Reading a nanobody interface, change by change

The target is a CdiI immunity protein domain-containing protein from Arthrobacter: MSVEWDAQQRDVVELVHSDGFQPWEVWVEYIAVAGNASEKAVADYIFGRGDLPQLERDLLDEGLKSLVEKEWDDQLPRFFQHVTRTNTGLEDR

The starting binder is a nanobody: DVQLQESGGGLVQAGGSLRLSCAASGSTSRIYIRGWWRQAPGKEREFVARISSTGSTRLADSVKGRFTISIDSAENTLALQMNRLKPEDTAVYYCFAYSRPDYWGQGTQVTVSS

Folding the sequences together gives this model.
Amino acid sequence: MSVEWDAQQRDVVELVHSDGFQPWEVWVEYIAVAGNASEKAVADYIFGRGDLPQLERDLLDEGLKSLVEKEWDDQLPRFFQHVTRTNTGLEDR
Amino acid sequence: DVQLQESGGGLVQAGGSLRLSCAASGSTSRIYIRGWWRQAPGKEREFVARISSTGSTRLADSVKGRFTISIDSAENTLALQMNRLKPEDTAVYYCFAYSRPDYWGQGTQVTVSS
Repeated sequence: MSVEWDAQQRDVVELVHSDGFQPWEVWVEYIAVAGNASEKAVADYIFGRGDLPQLERDLLDEGLKSLVEKEWDDQLPRFFQHVTRTNTGLEDR
Repeated sequence: DVQLQESGGGLVQAGGSLRLSCAASGSTSRIYIRGWWRQAPGKEREFVARISSTGSTRLADSVKGRFTISIDSAENTLALQMNRLKPEDTAVYYCFAYSRPDYWGQGTQVTVSS
């Protein structure tokens, strides 16, 4: 059985994978903006194993904005290391 | 894909002002953090300022009170207003978008003469 990823879900799956967010972290922020799906349903969606209704996807996107902002500021040294590692485009000018 | 294009760099005397712009085009709905970094000759690239999709801003201590970061959502354009410029602000300034993957502009040179 396969799950088809549209652009919305693909972007979420790739963000969660690259930043290493845990399902409970995502779910907490999503509940905070009145999300109604279970933690398992959210986990399945963000790992590309399941679907969510469009309203829940949009609420999840709002929760992710808050989560990313919090983690980015708290992890600036790690983000700096990540940016340095992926900064090859600047050197190839 | 996201494309970032900086403009507004140039030569300015110390104490002067410049306004940098970064136009974003393409699939911009998933950009979570936008910002500016700079790199002076012989130095490592350093953080200057960022603005989040919620509108929250953060500036490096070395530029607080002199620089302001903002976004024009109608034009999808990030701006850095630089006031009371000092020679130590001389650098190539890079626009940055945190999305997946990360995107960088080509850089724009800012030179502050004494």

The site is mostly helical, with acidic residues (Asp11, Glu14, Asp19, Asp61, Glu69, Asp73), hydrophobic ones (Leu15, Leu64, Val68, Trp72, Leu76 and, in a loop, Phe80), plus Ser18, Lys65 and Ser66. Numbering runs sequentially along each chain rather than by an antibody scheme. All structures and binding outcomes here are computed, with no experiment behind them.

Each candidate changes the working design, the best binder so far, and is compared with it. Changes are always in the binder, and the residues they touch are the target's.

Does I33F+R58S, in CDR1 and CDR2, make a better binder? The starting design has no reliable pose, so the old contacts are unknown. Result: No, the two are predicted to be on par. Adding a ring and removing a charge leaves the pose unsettled, and neither change is kept.

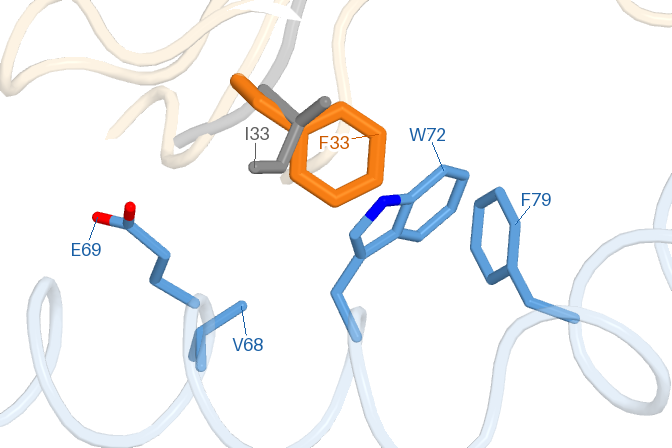
I33F, with the old side chain gray, the new one orange, and target residues Val68, Glu69, Trp72 and Phe79 blue. The close-ups each come from a single predicted structure, whose polar contacts are dashed; the text goes by what most predictions agree on, which may be fewer bonds.

Would R30N+S52R, again in CDR1 and CDR2, loosen the grip? Neither old residue has dependable contacts. Result: Yes, the predicted grip loosens. With both poses uncertain, contacts cannot explain why, and the starting design stays.

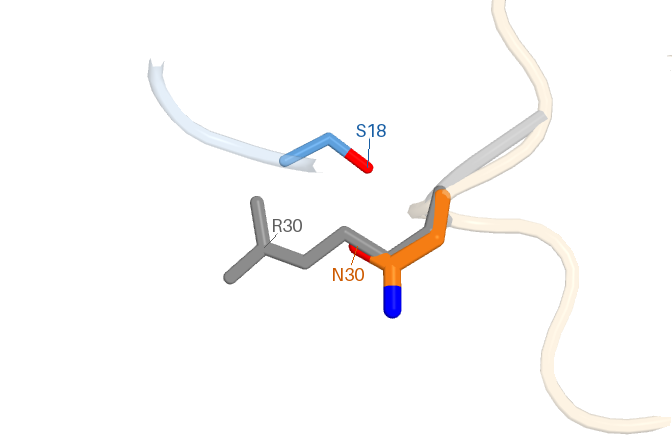
R30N near target Ser18, with the old binder laid onto the new pose.

How would S56N+F96Y, in CDR2 and CDR3, affect the interaction? The old contacts are again unknown. Result: It is predicted to strengthen, and this becomes the working design. A credible pose appears, with Asn56 against the target's Glu69 and Tyr96 against its Trp72, each making a hydrogen bond. Either new polar group could help fix the orientation.

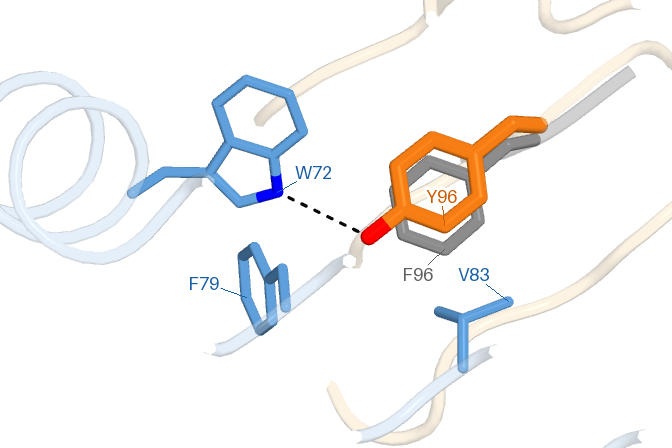
F96Y with target Trp72, Phe79 and Val83.

Does Y32G+Y98I damage binding? Tyr32 in CDR1 rests on the target's Leu15 and Val68, and Tyr98 in CDR3 on Val68 and Trp72. Result: It does; predicted binding suffers badly, and the pair is dropped. The pose becomes uncertain, probably because two broad rings no longer cover this hydrophobic patch.

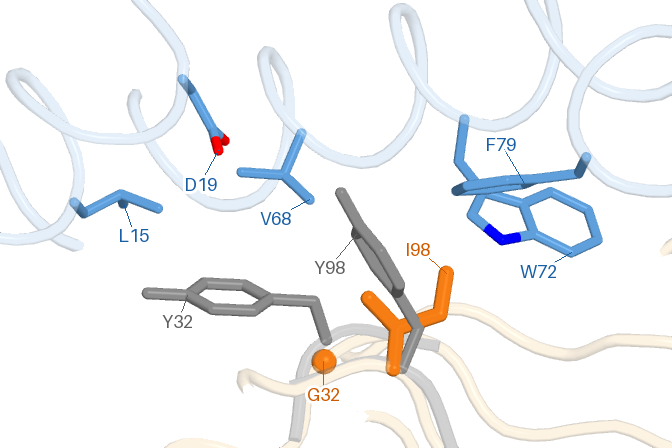
Y98I and Y32G laid onto the earlier pose, with target Leu15, Val68 and Trp72.

Is Y96W+R100K an improvement? Tyr96 packs and hydrogen-bonds with the target's Trp72, while Arg100 in CDR3 bonds to Ser18 and forms a salt bridge with Asp19. Result: No, it is a poorer binder in the model and is set aside. No clear pose remains. Tryptophan lacks the hydroxyl and lysine offers fewer hydrogen-bond donors, so either could be responsible.

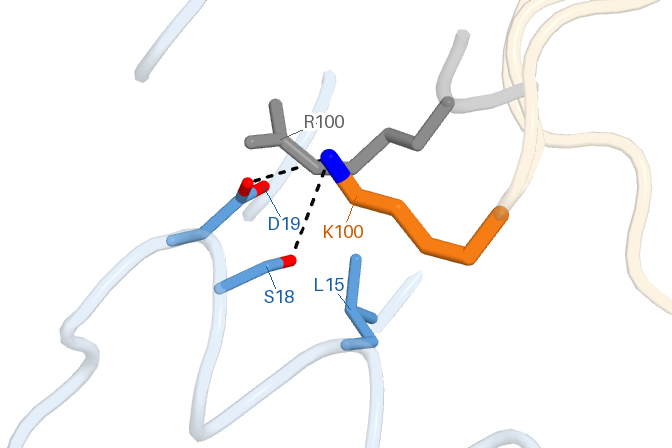
R100K with target Leu15, Ser18 and Asp19.

Would R30P+I33L cost grip? In CDR1, Arg30 forms salt bridges with the target's Asp11 and Glu14, and Ile33 lies against Glu69 and Trp72. Result: Yes, the predicted grip loosens sharply, so neither is kept. The binder no longer docks convincingly. Proline removes a charge and constrains the backbone, while leucine may fit differently from isoleucine.

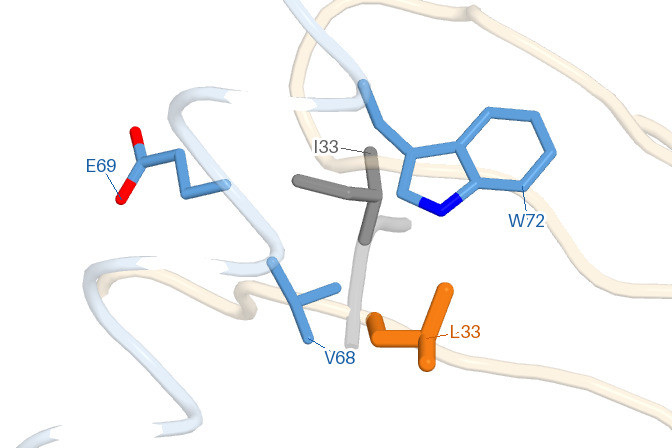
I33L with target Val68, Glu69 and Trp72.

What would R50H do to the interaction? Arg50 in CDR2 makes salt bridges to the target's Glu69 and Asp73 and leans on Trp72. Result: Little change is predicted, and Arg50 stays. His50 keeps only the Trp72 contact, but the binder's Tyr32, Trp37 and Tyr96 gain packing on Leu64, Val83 and Phe79 respectively, perhaps offsetting the lost bridges.

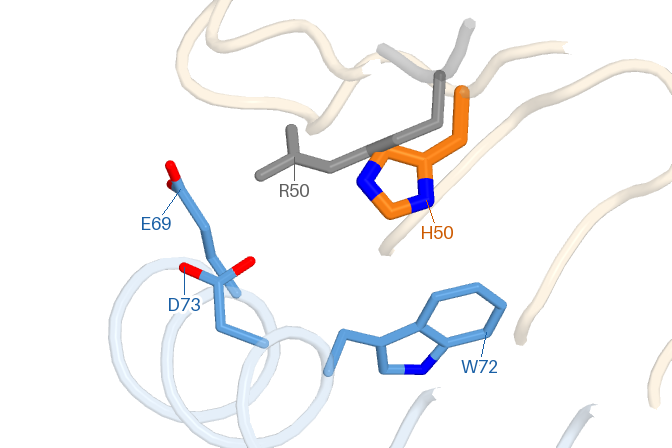
R50H with target Glu69, Trp72 and Asp73.

Does Y96L harm binding? Tyr96 provides both packing and a hydrogen bond at the target's Trp72. Result: It does; modelled binding suffers, and Tyr96 stays. The pose is no longer reliable. This single change suggests that hydrophobicity alone cannot replace the ring and its hydroxyl.

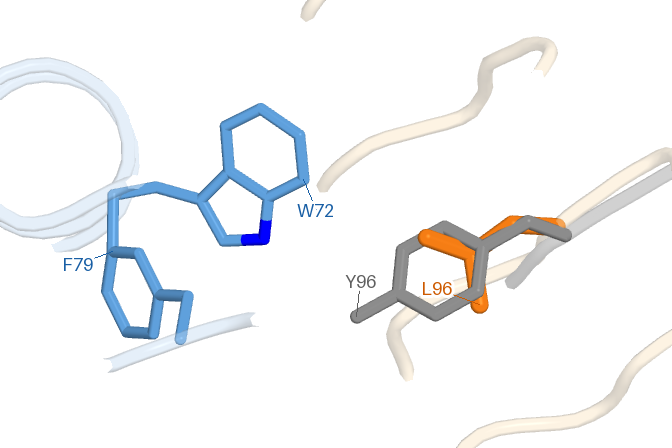
Y96L with target Trp72 and Phe79.

Does N56L+Y96K give a better binder? Asn56 hydrogen-bonds to the target's Glu69, and Tyr96 to Trp72. Result: No, it is predicted to be far poorer and is discarded. No dependable pose survives. Leucine cannot hydrogen-bond through its side chain, and flexible, charged lysine is probably a poor substitute for a ring.

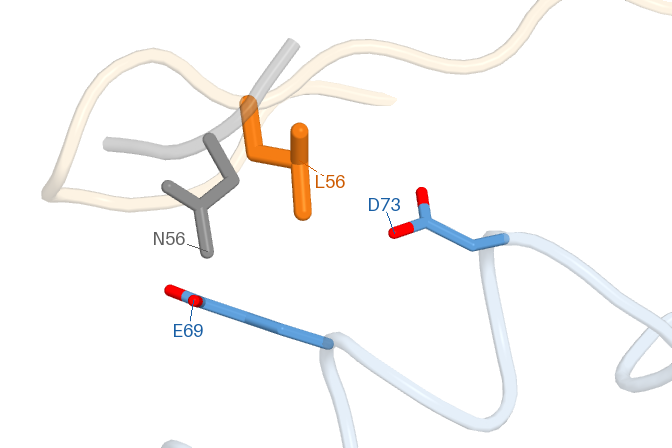
N56L with target Glu69 and Asp73.

Would P101R weaken the hold? Pro101 in CDR3 has no consistent contact with the target. Result: No, the predicted hold tightens greatly, and Arg101 joins the working design. It makes no lasting contact either, but neighboring Arg100 switches its salt bridge from the target's Asp19 to Glu14, and the binder's Trp104 reaches Phe79. Removing proline may free the loop, and positive charge may suit the acidic surface.

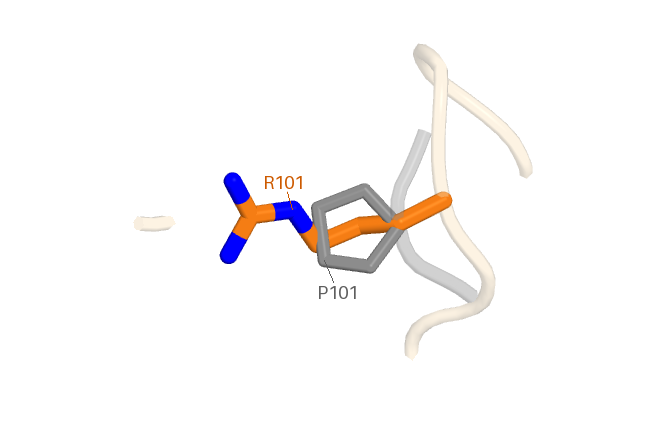
P101R, with no target residue close enough to draw.

How would R50Y+Y96F alter the interaction? Arg50 bridges the target's Glu69 and Asp73, and both old residues lie against Trp72. Result: It is predicted to weaken greatly, so both are rejected. Tyr50 hydrogen-bonds to Asp73 and touches Leu76, while Phe96 packs on Trp72 without a hydrogen bond. The pose shifts, bringing the binder's Tyr98 onto Asp19 but breaking contacts made by its Trp37, Phe47 and Ser52. Losing the salt bridges and the position 96 hydroxyl together may be too much.

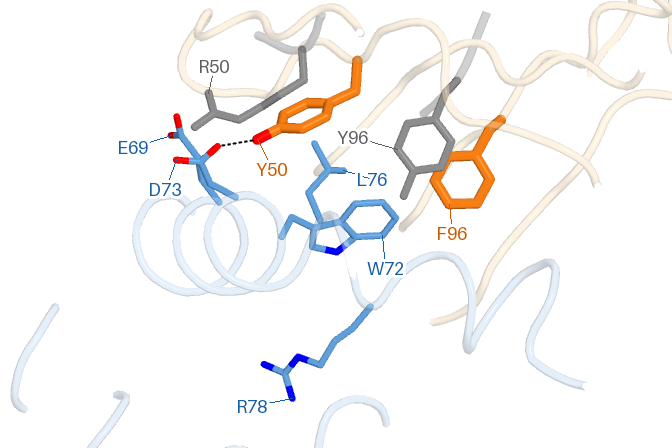
R50Y and Y96F with target Glu69, Trp72, Asp73 and Leu76.

Is I33R damaging? Ile33 sits against the target's Trp72. Result: It is; predicted binding falls steeply, and Ile33 stays. The pose becomes doubtful. Despite the acids nearby, this spot seems to need a nonpolar side chain more than a long, charged one.

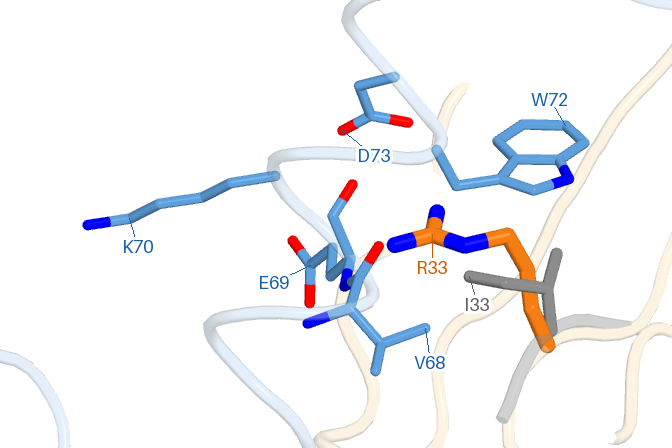
I33R laid onto the earlier pose, with target Glu69, Trp72 and Asp73.

Does R50L+D102E improve the binder? Arg50 holds the target's Glu69, Trp72 and Asp73, while Asp102 in CDR3 has no regular partner. Result: No, the model finds it far poorer, and it is dropped. Docking becomes uncertain. Leucine offers the acids no polar group, unlike the tolerated histidine, though Glu102 may also contribute.

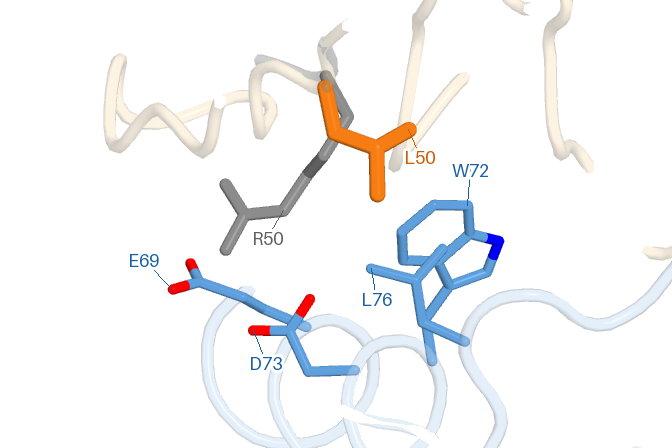
R50L laid onto the earlier pose, with target Glu69, Trp72, Asp73 and Leu76.

Would N56S, restoring the original residue, loosen the grip? Asn56 packs and hydrogen-bonds with the target's Glu69. Result: No, the predicted grip tightens, and Ser56 is carried forward. It only grazes Glu69, and the binder's Trp104 leaves Phe79, so contacts do not explain the gain. The reversal does suggest that Tyr96 drove the earlier S56N+F96Y improvement.

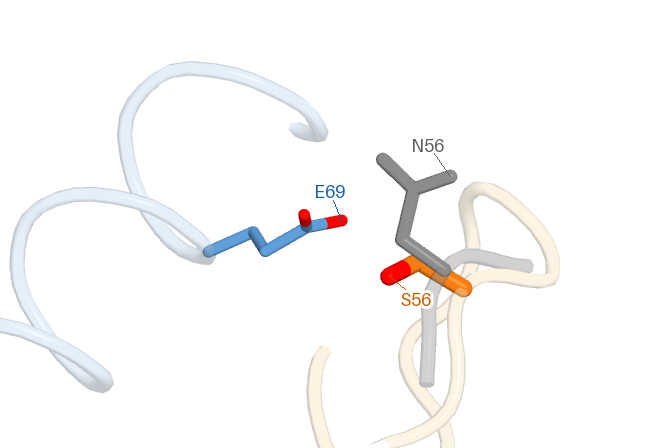
N56S beside target Glu69.

What effect would T54V have? Thr54 in CDR2 touches the target's Lys65 and hydrogen-bonds to Glu69. Result: The interaction is predicted to weaken, so Thr54 stays. Val54 still touches Lys65 but loses the bond, and the binder's Phe47 leaves Trp72. Since valine is similar in size, the missing hydroxyl is the likely cause.

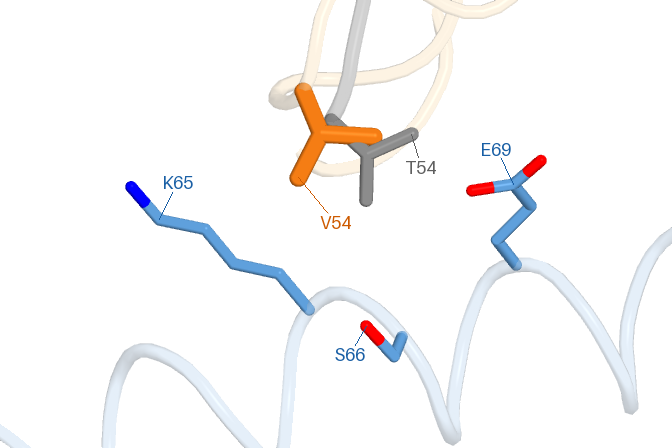
T54V with target Lys65, Ser66 and Glu69.

Does Y32H+R58D hurt binding? Tyr32 covers the target's Leu15, Lys65 and Val68, while Arg58 just brushes Asp73 and Leu76. Result: It does; computed binding suffers severely, and neither is kept. No trustworthy pose is found. Histidine offers less hydrophobic surface, and aspartate may be repelled by Asp73.

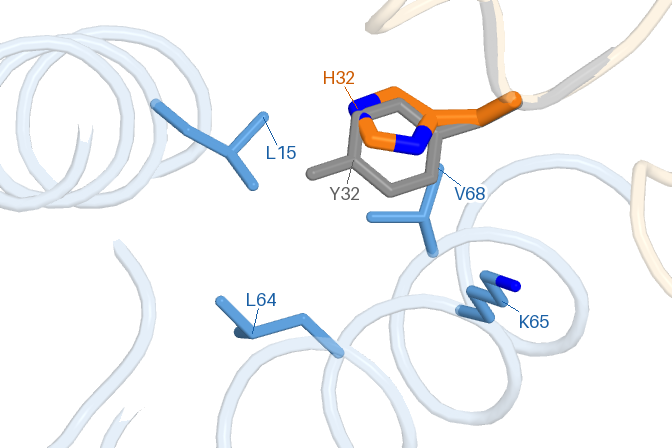
Y32H laid onto the earlier pose, with target Leu15, Leu64, Lys65 and Val68.

Is S53A+R58L, both in CDR2, a better binder? Ser53 rests on the target's Lys65, and Arg58 skims Asp73 and Leu76. Result: Yes, it is predicted to be better and becomes the working design. Ala53 and Leu58 keep much the same contacts, and the binder's Trp37 leaves Phe79. Less polar side chains may be easier to shield from water here, but the contacts give no clear explanation.

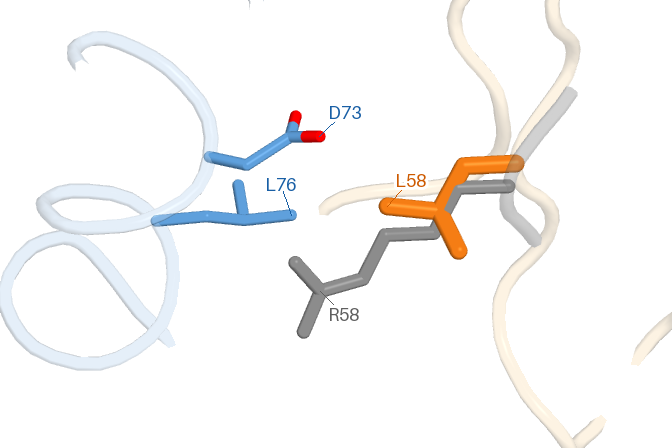
R58L with target Asp73 and Leu76.

Would R30K+S52A reduce the grip? Arg30 now forms a salt bridge with the target's Asp61, and Ser52 hydrogen-bonds to Glu69. Result: No, the predicted grip stays about the same, and the working design stands. Lys30 lies against the like-charged Lys65, and Ala52 touches Glu69 without bonding. The binder's Ser56 gains a hydrogen bond to Glu69, which may partly compensate.

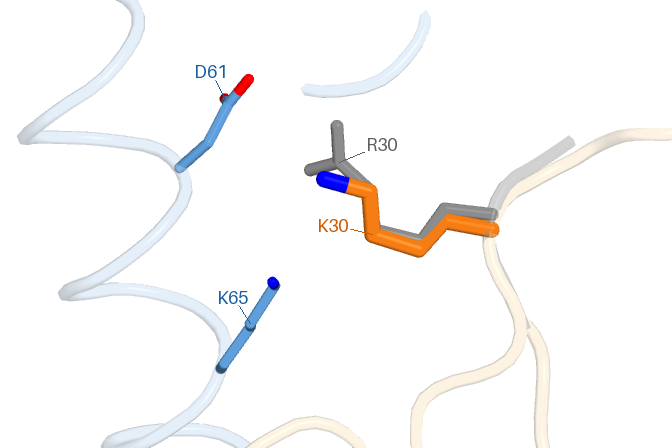
R30K with target Asp61 and Lys65.

The best design carries S53A+R58L+F96Y+P101R, has a well-defined modelled interface, and is predicted to bind far better than the start: DVQLQESGGGLVQAGGSLRLSCAASGSTSRIYIRGWWRQAPGKEREFVARISATGSTLLADSVKGRFTISIDSAENTLALQMNRLKPEDTAVYYCYAYSRRDYWGQGTQVTVSS

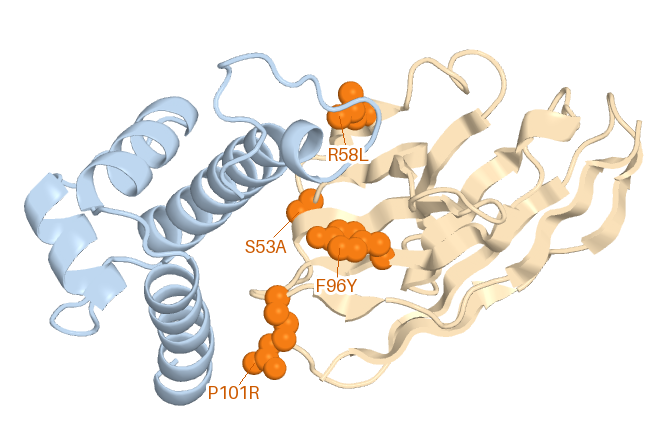
The final complex, with the target pale blue, the binder pale orange, and side chains that differ from the start as orange spheres.

For this target, the predictions favor hydrophobic cover over Leu15, Val68 and Trp72, supplied by the binder's Tyr32, Ile33, Tyr96 and Tyr98, with framework Phe47 reaching Trp72 and Leu76. Position 96 does best as tyrosine, offering both a ring and a hydrogen bond.

Around that patch, they favor partners for the target's acids: Arg30 for Asp61, Arg100 for Glu14, Arg50 for Glu69 and Asp73, and hydroxyls at 52 and 54 for Glu69. Of these binder positions, 50 tolerates histidine, and 30 and 52 tolerate lysine and alanine together. Arginine at 101, serine at 56 and the Ala53 and Leu58 pair are favored despite little or unchanged direct contact.

The predictions argue against arginine at 33, leucine at 96 and valine at 54. Replacing Tyr32 or Tyr98, or putting leucine or tyrosine at 50, also looks risky, though those changes appear only in combinations.